# Design review: a nanobody against UPF0102 protein EYQ27_14335

Target, the UPF0102 protein EYQ27_14335 from Gemmatimonadota: MAVSPHHGPHALGRRGEQLAIQYLSAAGWTILAGNYRFGRREVDLVVRRAGLIAFVEVKTRAGDGYGRPEDALTWKKRREIEAVAAEYLVRHPVHEAQIRFDVIAIEVGPDRGVTRLEHIEDAWRPGWR

Starting binder, a 120-residue nanobody (VHH): QLQLVETGGGLVKPGGSLRLSCVVSGFTLSDYLMAWVRQAPGKELEWVSDITPDVGITYYADSVKGRFTISTDNAKNTLYLQMSSLKPEDTAVYYCARIEFRGGRAFVYWGQGTQVTVSS

A model of the two together, with the target as the first chain:
């Protein structure tokens, strides 16, 4: 999809991240970090609930296009998120924590109403052996 | 026995260059995310650079981008960090690390570290 500043992927993505934070907070997750970055790599959210830390990528799409928002998450982006997660864990020692990679998929309609919000738990396993 | 052995550290003047080496044994380097992580005196660990050797994707912390280059020689099971334009703030112990995600957990295997000191 071609995107212009006036239709702003920044505005849609920022709204998607705000919706994801609201959802996760209501579901009992603690937000440990938003837009956690290492160099040019970023994961949208790092969250914790009990002994589980999830690294969450938020995918938001407007309109009724073909394909689900989560289908745009490439293997290369997954590897980048895994590397950011490794860096996070080195800097923030978390003993005995379970680690998970999740996606929150959001679709918004023409009136900007949310037509789908799905928390896809354990959306992928790391590609390293 | 899994081993990671760092060498190549030392004392160097600002603006100088060093190449760190990490020779690994007990595993195949190209199968894992490999990283250089450093710790300056009194400071937290800082992730410097990483490489996914099977596809050649590399990343650098903003503090070292343009000055450091990570690479591998998979035939020699060796990870490198070429450092140039060194600054006093690069002074740290540099560790080679192997990162593994298994069974829903993360494991980091460390070498002994090599000291880099950048001083006039």
């Amino acid at each position: 999809m071609a995107v212009s500043p006036h239709h702003g992927p920044h505005a849609l993505g920022r709204r998607g991240e705000q919706l994801a934070i609201q959802y996760l907070s209501a579901a009992g997750w603690t937000i440990l970090a938003g837009n956690y970055r290492f160099g040019r790599r970023e994961v949208d959210l790092v969250v914790r609930r009990a002994g589980l830390i999830a690294f969450v990528e938020v995918k938001t799409r407007a309109g009724d296009g073909y394909g689900r928002p989560e289908d745009a998450l490439t293997w290369k982006k997954r590897r980048e998120i895994e590397a950011v997660a490794a860096e996070y864990l080195v800097r923030h020692p978390v003993h005995e924590a379970q680690i998970r990679f999740d996606v929150i998929a959001i679709e918004v309609g023409p009136d900007r109403g949310v037509t789908r919000l799905e928390h896809i738990e354990d959306a992928w396993r790391p590609g390293w052996r | 026995q899994l081993q990671l052995v760092e060498t190549g550290g030392g004392l160097v003047k600002p603006g100088g260059s060093l190449r760190l080496s990490c020779v690994v044994s007990g595993f195949t380097l190209s199968d894992y995310l490999m990283a250089w992580v450093r710790q300056a005196p009194g400071k937290e660990l800082e992730w410097v650079s990483d490489i996914t050797p099977d596809v050649g994707i590399t990343y650098y912390a903003d503090s070292v981008k343009g000055r450091f280059t990570i690479s591998t020689d998979n035939a020699k099971n060796t990870l490198y960090l070429q450092m140039s334009s060194l600054k006093p703030e690069d002074t740290a112990v540099y560790y080679c690390a192997r990162i593994e995600f298994r069974g829903g957990r993360a494991f980091v295997y460390w070498g002994q570290g090599t000291q880099v000191t950048v001083s006039s």

All structures and binding effects here were computed rather than measured, and they could be mistaken. Residues are numbered sequentially along each chain, not by an antibody scheme.

The site centred on a helical stretch of the target from Trp75 to Arg91. It also took in the segment from Phe38 to Arg41, the mostly extended run from Glu96 to Phe101, and the tail around Pro126. In the starting complex, the binder's framework residues Leu45, Trp47 and Trp110 met target Val90. CDR1 lay near the tail, CDR2 reached target Arg41, Trp75 and Lys76, and CDR3 lay against the helix and the strand.

## Isoleucine in place of Leu33

When isoleucine was put in place of binder Leu33, predicted affinity for the target fell. The CDR1 leucine had rested against target Ala83 and Trp128. The mutant could not be placed on the target with confidence, so there were no new contacts to explain the loss. Isoleucine branches closer to the backbone and may have fitted the space less well. The starting sequence remained the working design.

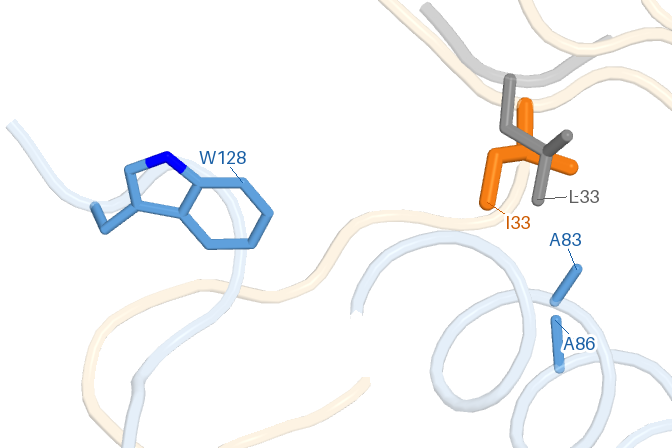
Isoleucine in place of binder Leu33, with the old side chain in gray, the new one in orange, and target Ala83, Ala86 and Trp128 in blue. These views use one predicted model apiece and draw its polar contacts as dashes; only those that persist from model to model count as bonds in the text.

## Alanine in place of Gly104, lysine in place of Arg105

Next to the working design, the mutant with alanine in place of Gly104 and lysine in place of Arg105 was predicted to bind about equally well. In CDR3, Ala104 kept the backbone hydrogen bond to target Ile99. Lys105 lay against target Gln98, as the arginine had, and added packing and a salt bridge with Glu96.

Nearby, binder Ala106 gained a backbone hydrogen bond to target Ala97 and contact with Ile99, and binder Phe107 reached target Glu96. Binder Val55, however, lost target Trp75. The added contacts brought no clear net benefit, and neither mutation was kept.

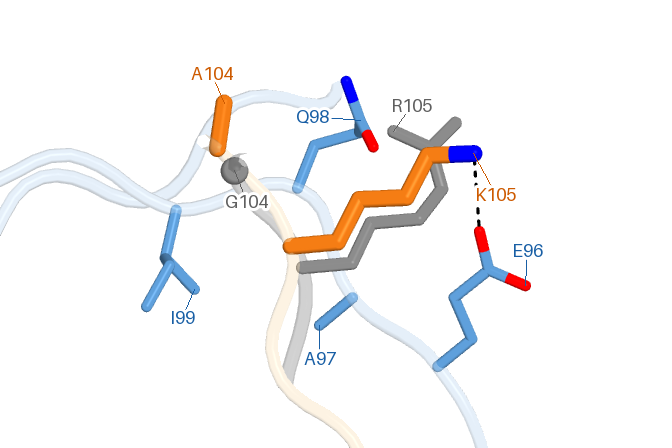
Alanine in place of binder Gly104 and lysine in place of Arg105, with target Glu96, Ala97, Gln98 and Ile99.

## Glutamate in place of Asp31, glycine in place of Arg105

Glutamate in place of Asp31, together with glycine in place of Arg105, was predicted to disfavor complex formation. Binder Asp31 had formed a salt bridge with target Arg129, and binder Arg105 had leaned on target Gln98. No reliable arrangement emerged for the mutant complex. Glycine removes the side chain and could have made CDR3 more flexible, but this mutant did not separate the two changes. Both were dropped.

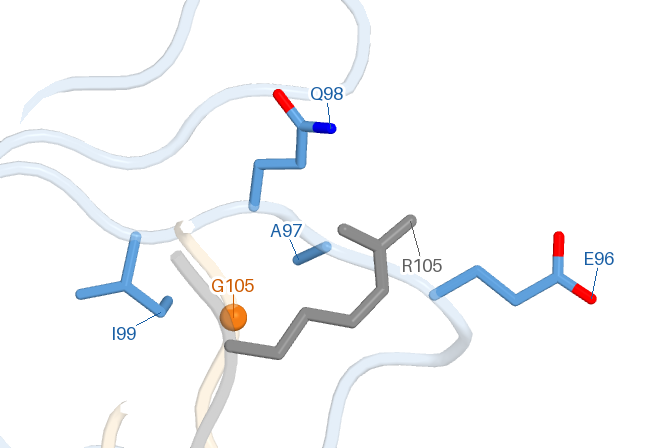
Glycine in place of binder Arg105, with target Glu96, Ala97, Gln98 and Ile99.

## Isoleucine in place of both Val55 and Phe101

Isoleucine in place of both Val55 and Phe101 seemed, in the model, to diminish affinity. Binder Val55 had touched target Trp75, while binder Phe101 had sat among target Glu82, Ala86, Phe101, Pro126 and Trp128. The mutant's position on the target was uncertain. Losing a broad aromatic ring was a plausible cause, although extra bulk at position 55 could also have mattered. The working design stayed as it was.

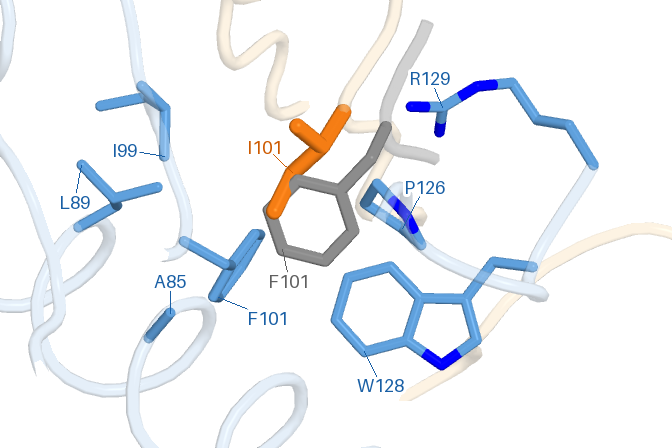
Isoleucine in place of binder Phe101, with target Ala85, Leu89, Ile99, Phe101, Pro126, Trp128 and Arg129.

## Glutamine in place of Ile57, asparagine in place of Arg105

The binder was given glutamine in place of Ile57 and asparagine in place of Arg105. Its predicted grip on the target stayed much the same. Ile57 had packed against target Lys76, whereas Gln57 only grazed Arg41, Lys76 and Glu80. Asn105 traded the arginine's packing on target Gln98 for faint contact with Ala97 through Ile99. This suggested that neither original side chain was essential. The pair was not carried forward.

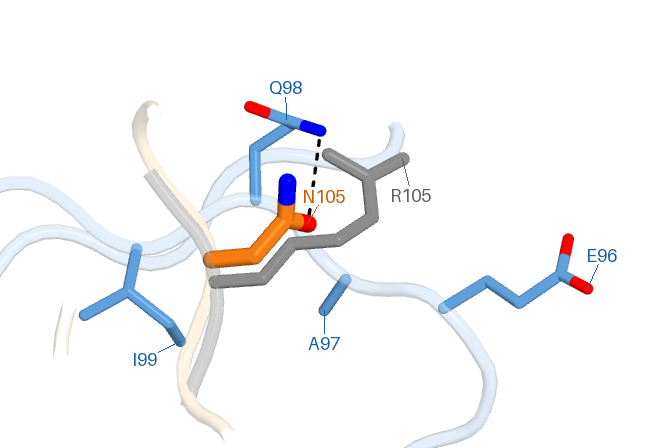
Asparagine in place of binder Arg105, with target Glu96, Ala97, Gln98 and Ile99.

## Glutamate in place of Ile57, serine in place of Thr58

In the computational screen, glutamate in place of Ile57 with serine in place of Thr58 was predicted to strengthen binding. Binder Glu57 formed a salt bridge with target Lys76, where isoleucine had offered only nonpolar contact. Neither threonine nor serine at position 58 touched the target consistently. Charge pairing was therefore the more visible explanation, though an indirect effect of serine on CDR2 could not be excluded. Both mutations entered the working design.

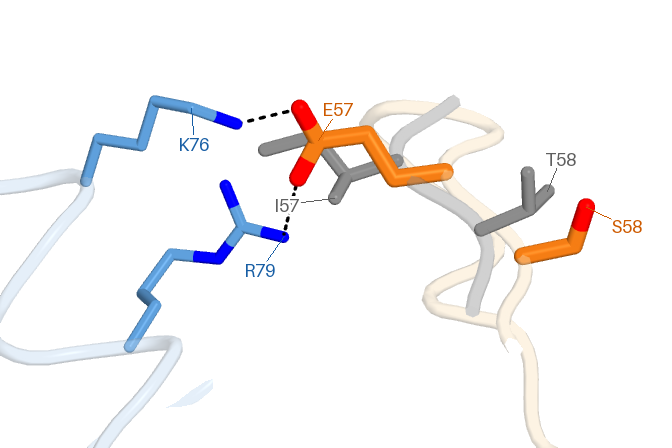
Glutamate in place of binder Ile57 and serine in place of Thr58, with target Lys76 and Arg79.

## Glutamate in place of Tyr59

When glutamate was put in place of binder Tyr59, computed affinity rose. In the working design, this CDR2 tyrosine had rested on target Arg41. Glu59 lay against target Phe38, Gly39 and Arg41, and engaged Arg40 through both a salt bridge and a hydrogen bond to its backbone. A carboxylate probably suited this arginine-rich segment because it can pair with positive charge and accept hydrogen bonds.

Binder Glu57 also gained a backbone hydrogen bond to target Arg41 and packing against Lys76, while binder Leu33 and Thr52 lost target Trp128. Glu59 was kept.

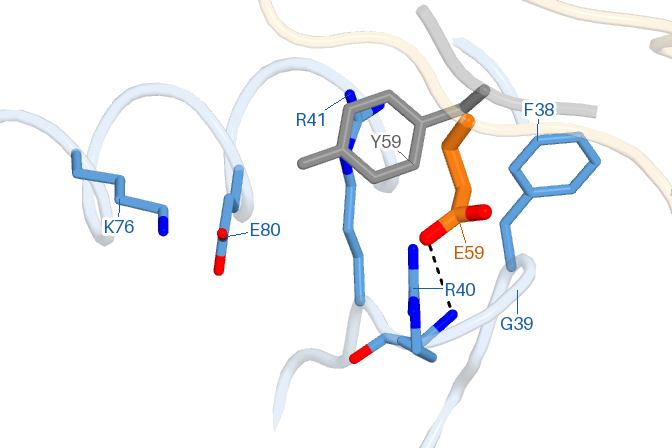
Glutamate in place of binder Tyr59, with target Phe38, Gly39, Arg40, Arg41, Lys76 and Glu80.

## Aspartate in place of Glu57

Compared with the working design, the mutant with aspartate in place of Glu57 bound about as well in the model. The shorter acid gave up packing and a salt bridge with target Lys76 and paired with target Arg41 instead. The backbone hydrogen bond to Arg41 persisted, as did the proximity to the like-charged target Glu80. One ion pair apparently made up for the other. Glu57 was retained.

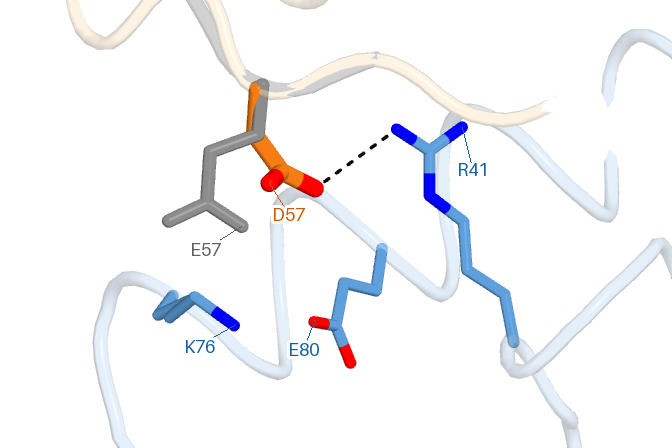
Aspartate in place of binder Glu57, with target Arg41, Lys76 and Glu80.

## Leucine in place of Phe101

Leucine in place of binder Phe101 was predicted to disfavor complex formation strongly. The ring had contacted target Glu82, Ala86, Ile99, Phe101 and Pro126. Leucine reached most of these and added Ala85, but no longer met the target's own Phe101. Elsewhere, packing was lost between binder Leu45 and target Val90, and between binder Glu57 and target Lys76.

So large a loss from a single mutation suggested that hydrophobicity alone was insufficient, and that this pocket favored the reach and flat face of an aromatic ring. The phenylalanine stayed.

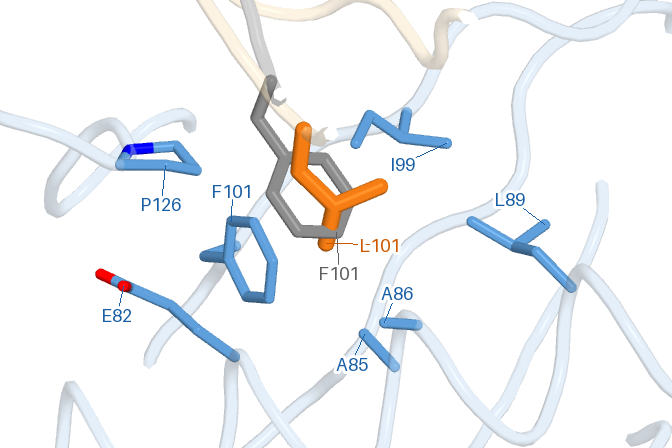
Leucine in place of binder Phe101, with target Glu82, Ala85, Ala86, Leu89, Ile99, Phe101 and Pro126.

## Lysine in place of Arg105, leucine in place of Ala106

The binder received lysine in place of Arg105 and leucine in place of Ala106. Its modelled grip on the target tightened. In the working design, Arg105 had only brushed target Glu96 through Ile99, and Ala106 had scarcely reached target Leu89 and Ile99. Lys105 now formed a salt bridge with target Glu96, and Leu106 settled against target Ala86 and Leu89. Binder Phe101 gained target Ala85, while binder Glu57 and Ile99 lost their packing on target Lys76 and Ala86, respectively.

The larger leucine plausibly covered nonpolar helix surface that alanine had left open. Lys105 had made the same salt bridge alongside Ala104 without a net gain, which hinted at a role for leucine, but neither mutation was tested alone. Both were carried forward.

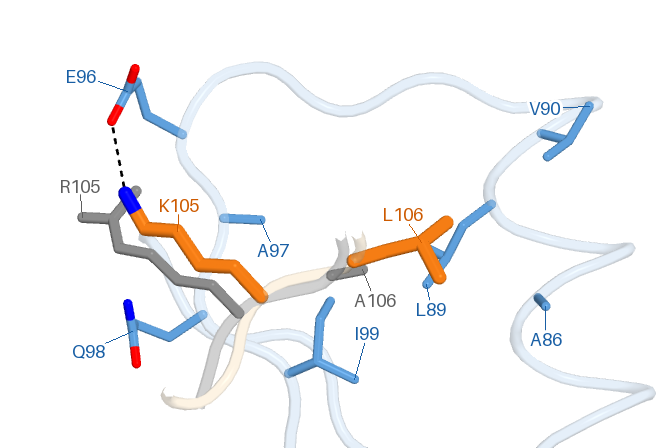
Lysine in place of binder Arg105 and leucine in place of Ala106, with target Ala86, Leu89, Val90 and Glu96 through Ile99.

## Aspartate in place of Ser58

Aspartate in place of binder Ser58 was predicted to leave binding essentially unchanged. Both side chains merely skimmed target Arg40 and Arg41, and the added charge found no salt bridge. Binder Asp54 gained contact with target Trp75 and binder Glu57 with target Lys76, without evident benefit. The working design kept Ser58.

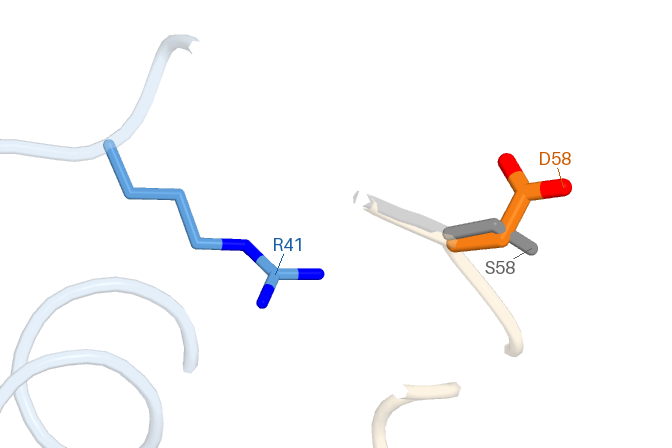
Aspartate in place of binder Ser58, with target Arg41.

## Glutamate in place of Asp31

When glutamate alone was put in place of binder Asp31, predicted affinity held. By this stage Asp31 had no lasting contact with the target, and the longer acid made none either. This pointed toward Gly105 as the cause of the earlier paired loss, although the surrounding design had since changed. Asp31 remained.

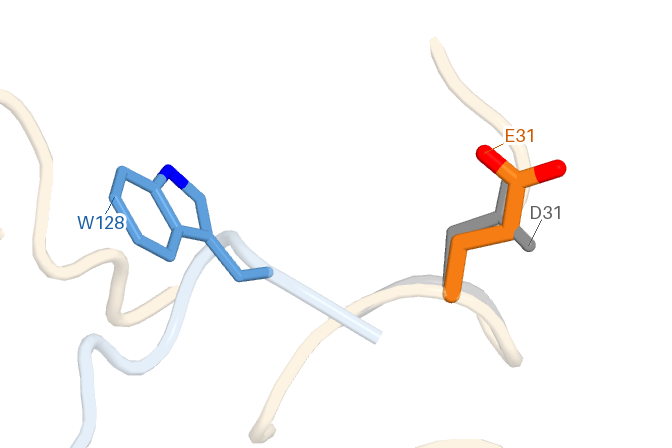
Glutamate in place of binder Asp31, with target Trp128.

## Leucine in place of Asp50, glycine in place of Pro53

Next to the working design, the mutant with leucine in place of Asp50 and glycine in place of Pro53 was predicted to bind far worse. Binder Asp50 had formed a salt bridge with target Arg41, whereas Leu50 lay against Phe38 and Ala83. Binder Pro53 had rested on target Arg79, and glycine made no stable contact.

Binder Glu57 and Glu59 took up salt bridges with target Arg41, but Glu57 lost its backbone hydrogen bond to that residue while moving clear of Glu80. Binder Leu33 regained target Trp128, and binder Leu45 lost target Val90. Removing a well-placed charge, loosening CDR2 with glycine, or both could have caused the large drop. Neither mutation was kept.

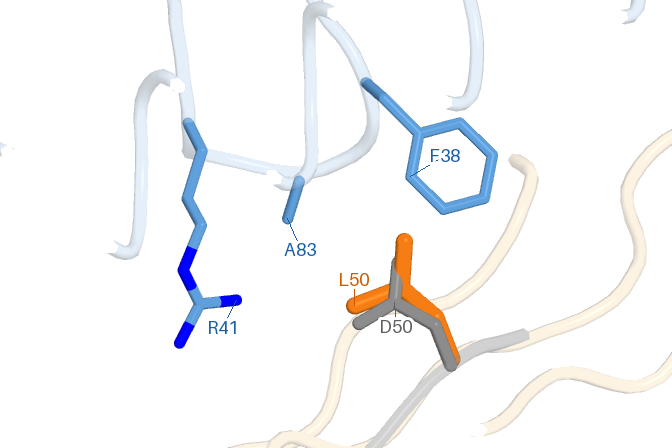
Leucine in place of binder Asp50, with target Phe38, Arg41 and Ala83.

## Glutamate in place of both Asp31 and Asp54

Glutamate in place of both Asp31 and Asp54 likely left complex formation unaffected, according to the prediction. Binder position 31 still made no steady contact. Asp54 had only just reached target Arg79, while Glu54 formed a salt bridge with Arg129. An ion pair with the target's last residue may have been too exposed or mobile to add much. The working design was unchanged.

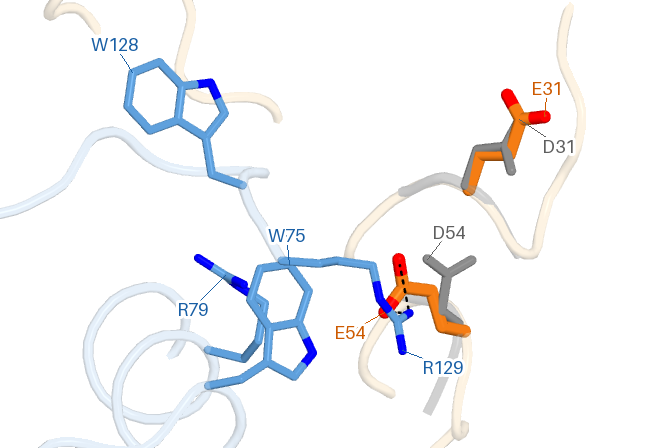
Glutamate in place of binder Asp31 and Asp54, with target Trp75, Arg79, Trp128 and Arg129.

## Histidine in place of Phe107

Histidine in place of binder Phe107 seemed to leave computed affinity intact. Neither ring at this CDR3 position engaged the target consistently, which probably explained the tolerance. Binder Asp54 picked up contact with target Trp75, but the mutation was not adopted.

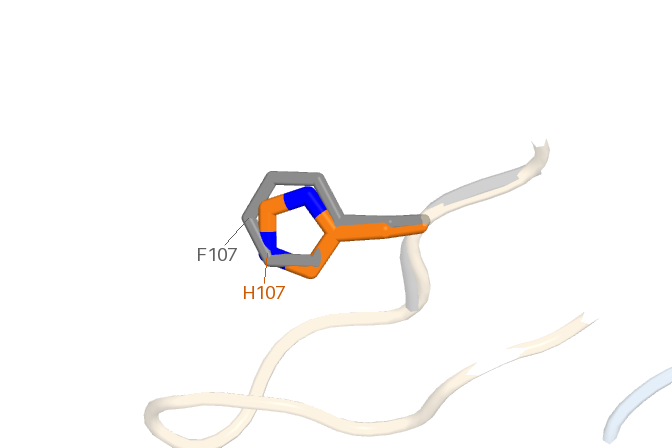
Histidine in place of binder Phe107, with no target residue close enough to be drawn.

## The final design and the target's preferences

The best design overall was: QLQLVETGGGLVKPGGSLRLSCVVSGFTLSDYLMAWVRQAPGKELEWVSDITPDVGESEYADSVKGRFTISTDNAKNTLYLQMSSLKPEDTAVYYCARIEFRGGKLFVYWGQGTQVTVSS

It differed from the start by Glu57, Ser58, Glu59, Lys105 and Leu106. It was predicted to bind far better than the starting nanobody, and its interface was modelled with confidence.

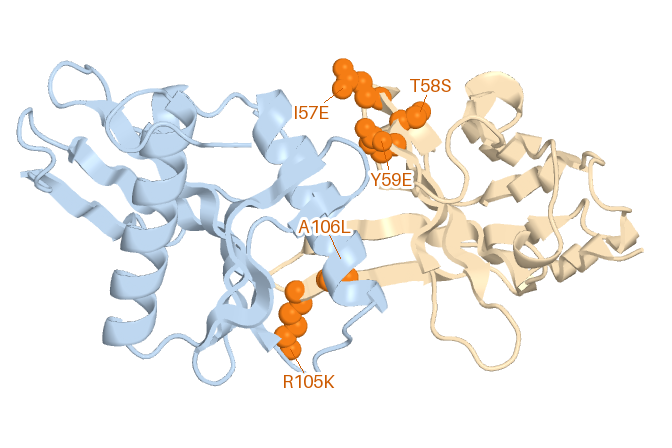
The whole final complex, with the target in pale blue, the binder in pale orange and the side chains that differ from the start as orange spheres.

The predictions favored a nonpolar face against the target helix. Binder Phe101 supplied an aromatic ring between that helix and target Ile99, Phe101 and Pro126, and binder Leu106 covered target Ala86 and Leu89. Binder Leu33 met target Ala83, and binder Val55 met target Trp75. Framework Leu45 and Trp47, never mutated, completed the face around target Val90.

Around this face, the predictions favored complementary charge. Acids at binder positions 50, 57 and 59 faced the basic patch around target Arg40 and Arg41, with the clearest evidence for Glu59. Either acid served at 57, although the final Glu57 showed a backbone hydrogen bond to Arg41 and no salt bridge. In CDR3, Lys105 paired with target Glu96 beside the backbone bond from Gly104 to target Ile99.

The predictions argued against an aliphatic replacement for binder Phe101, isoleucine at 33, leucine at 50 combined with glycine at 53, and probably glycine at 105. Exchanging acids at 31 and 54, adding one at 58, or placing histidine at 107 offered no predicted gain.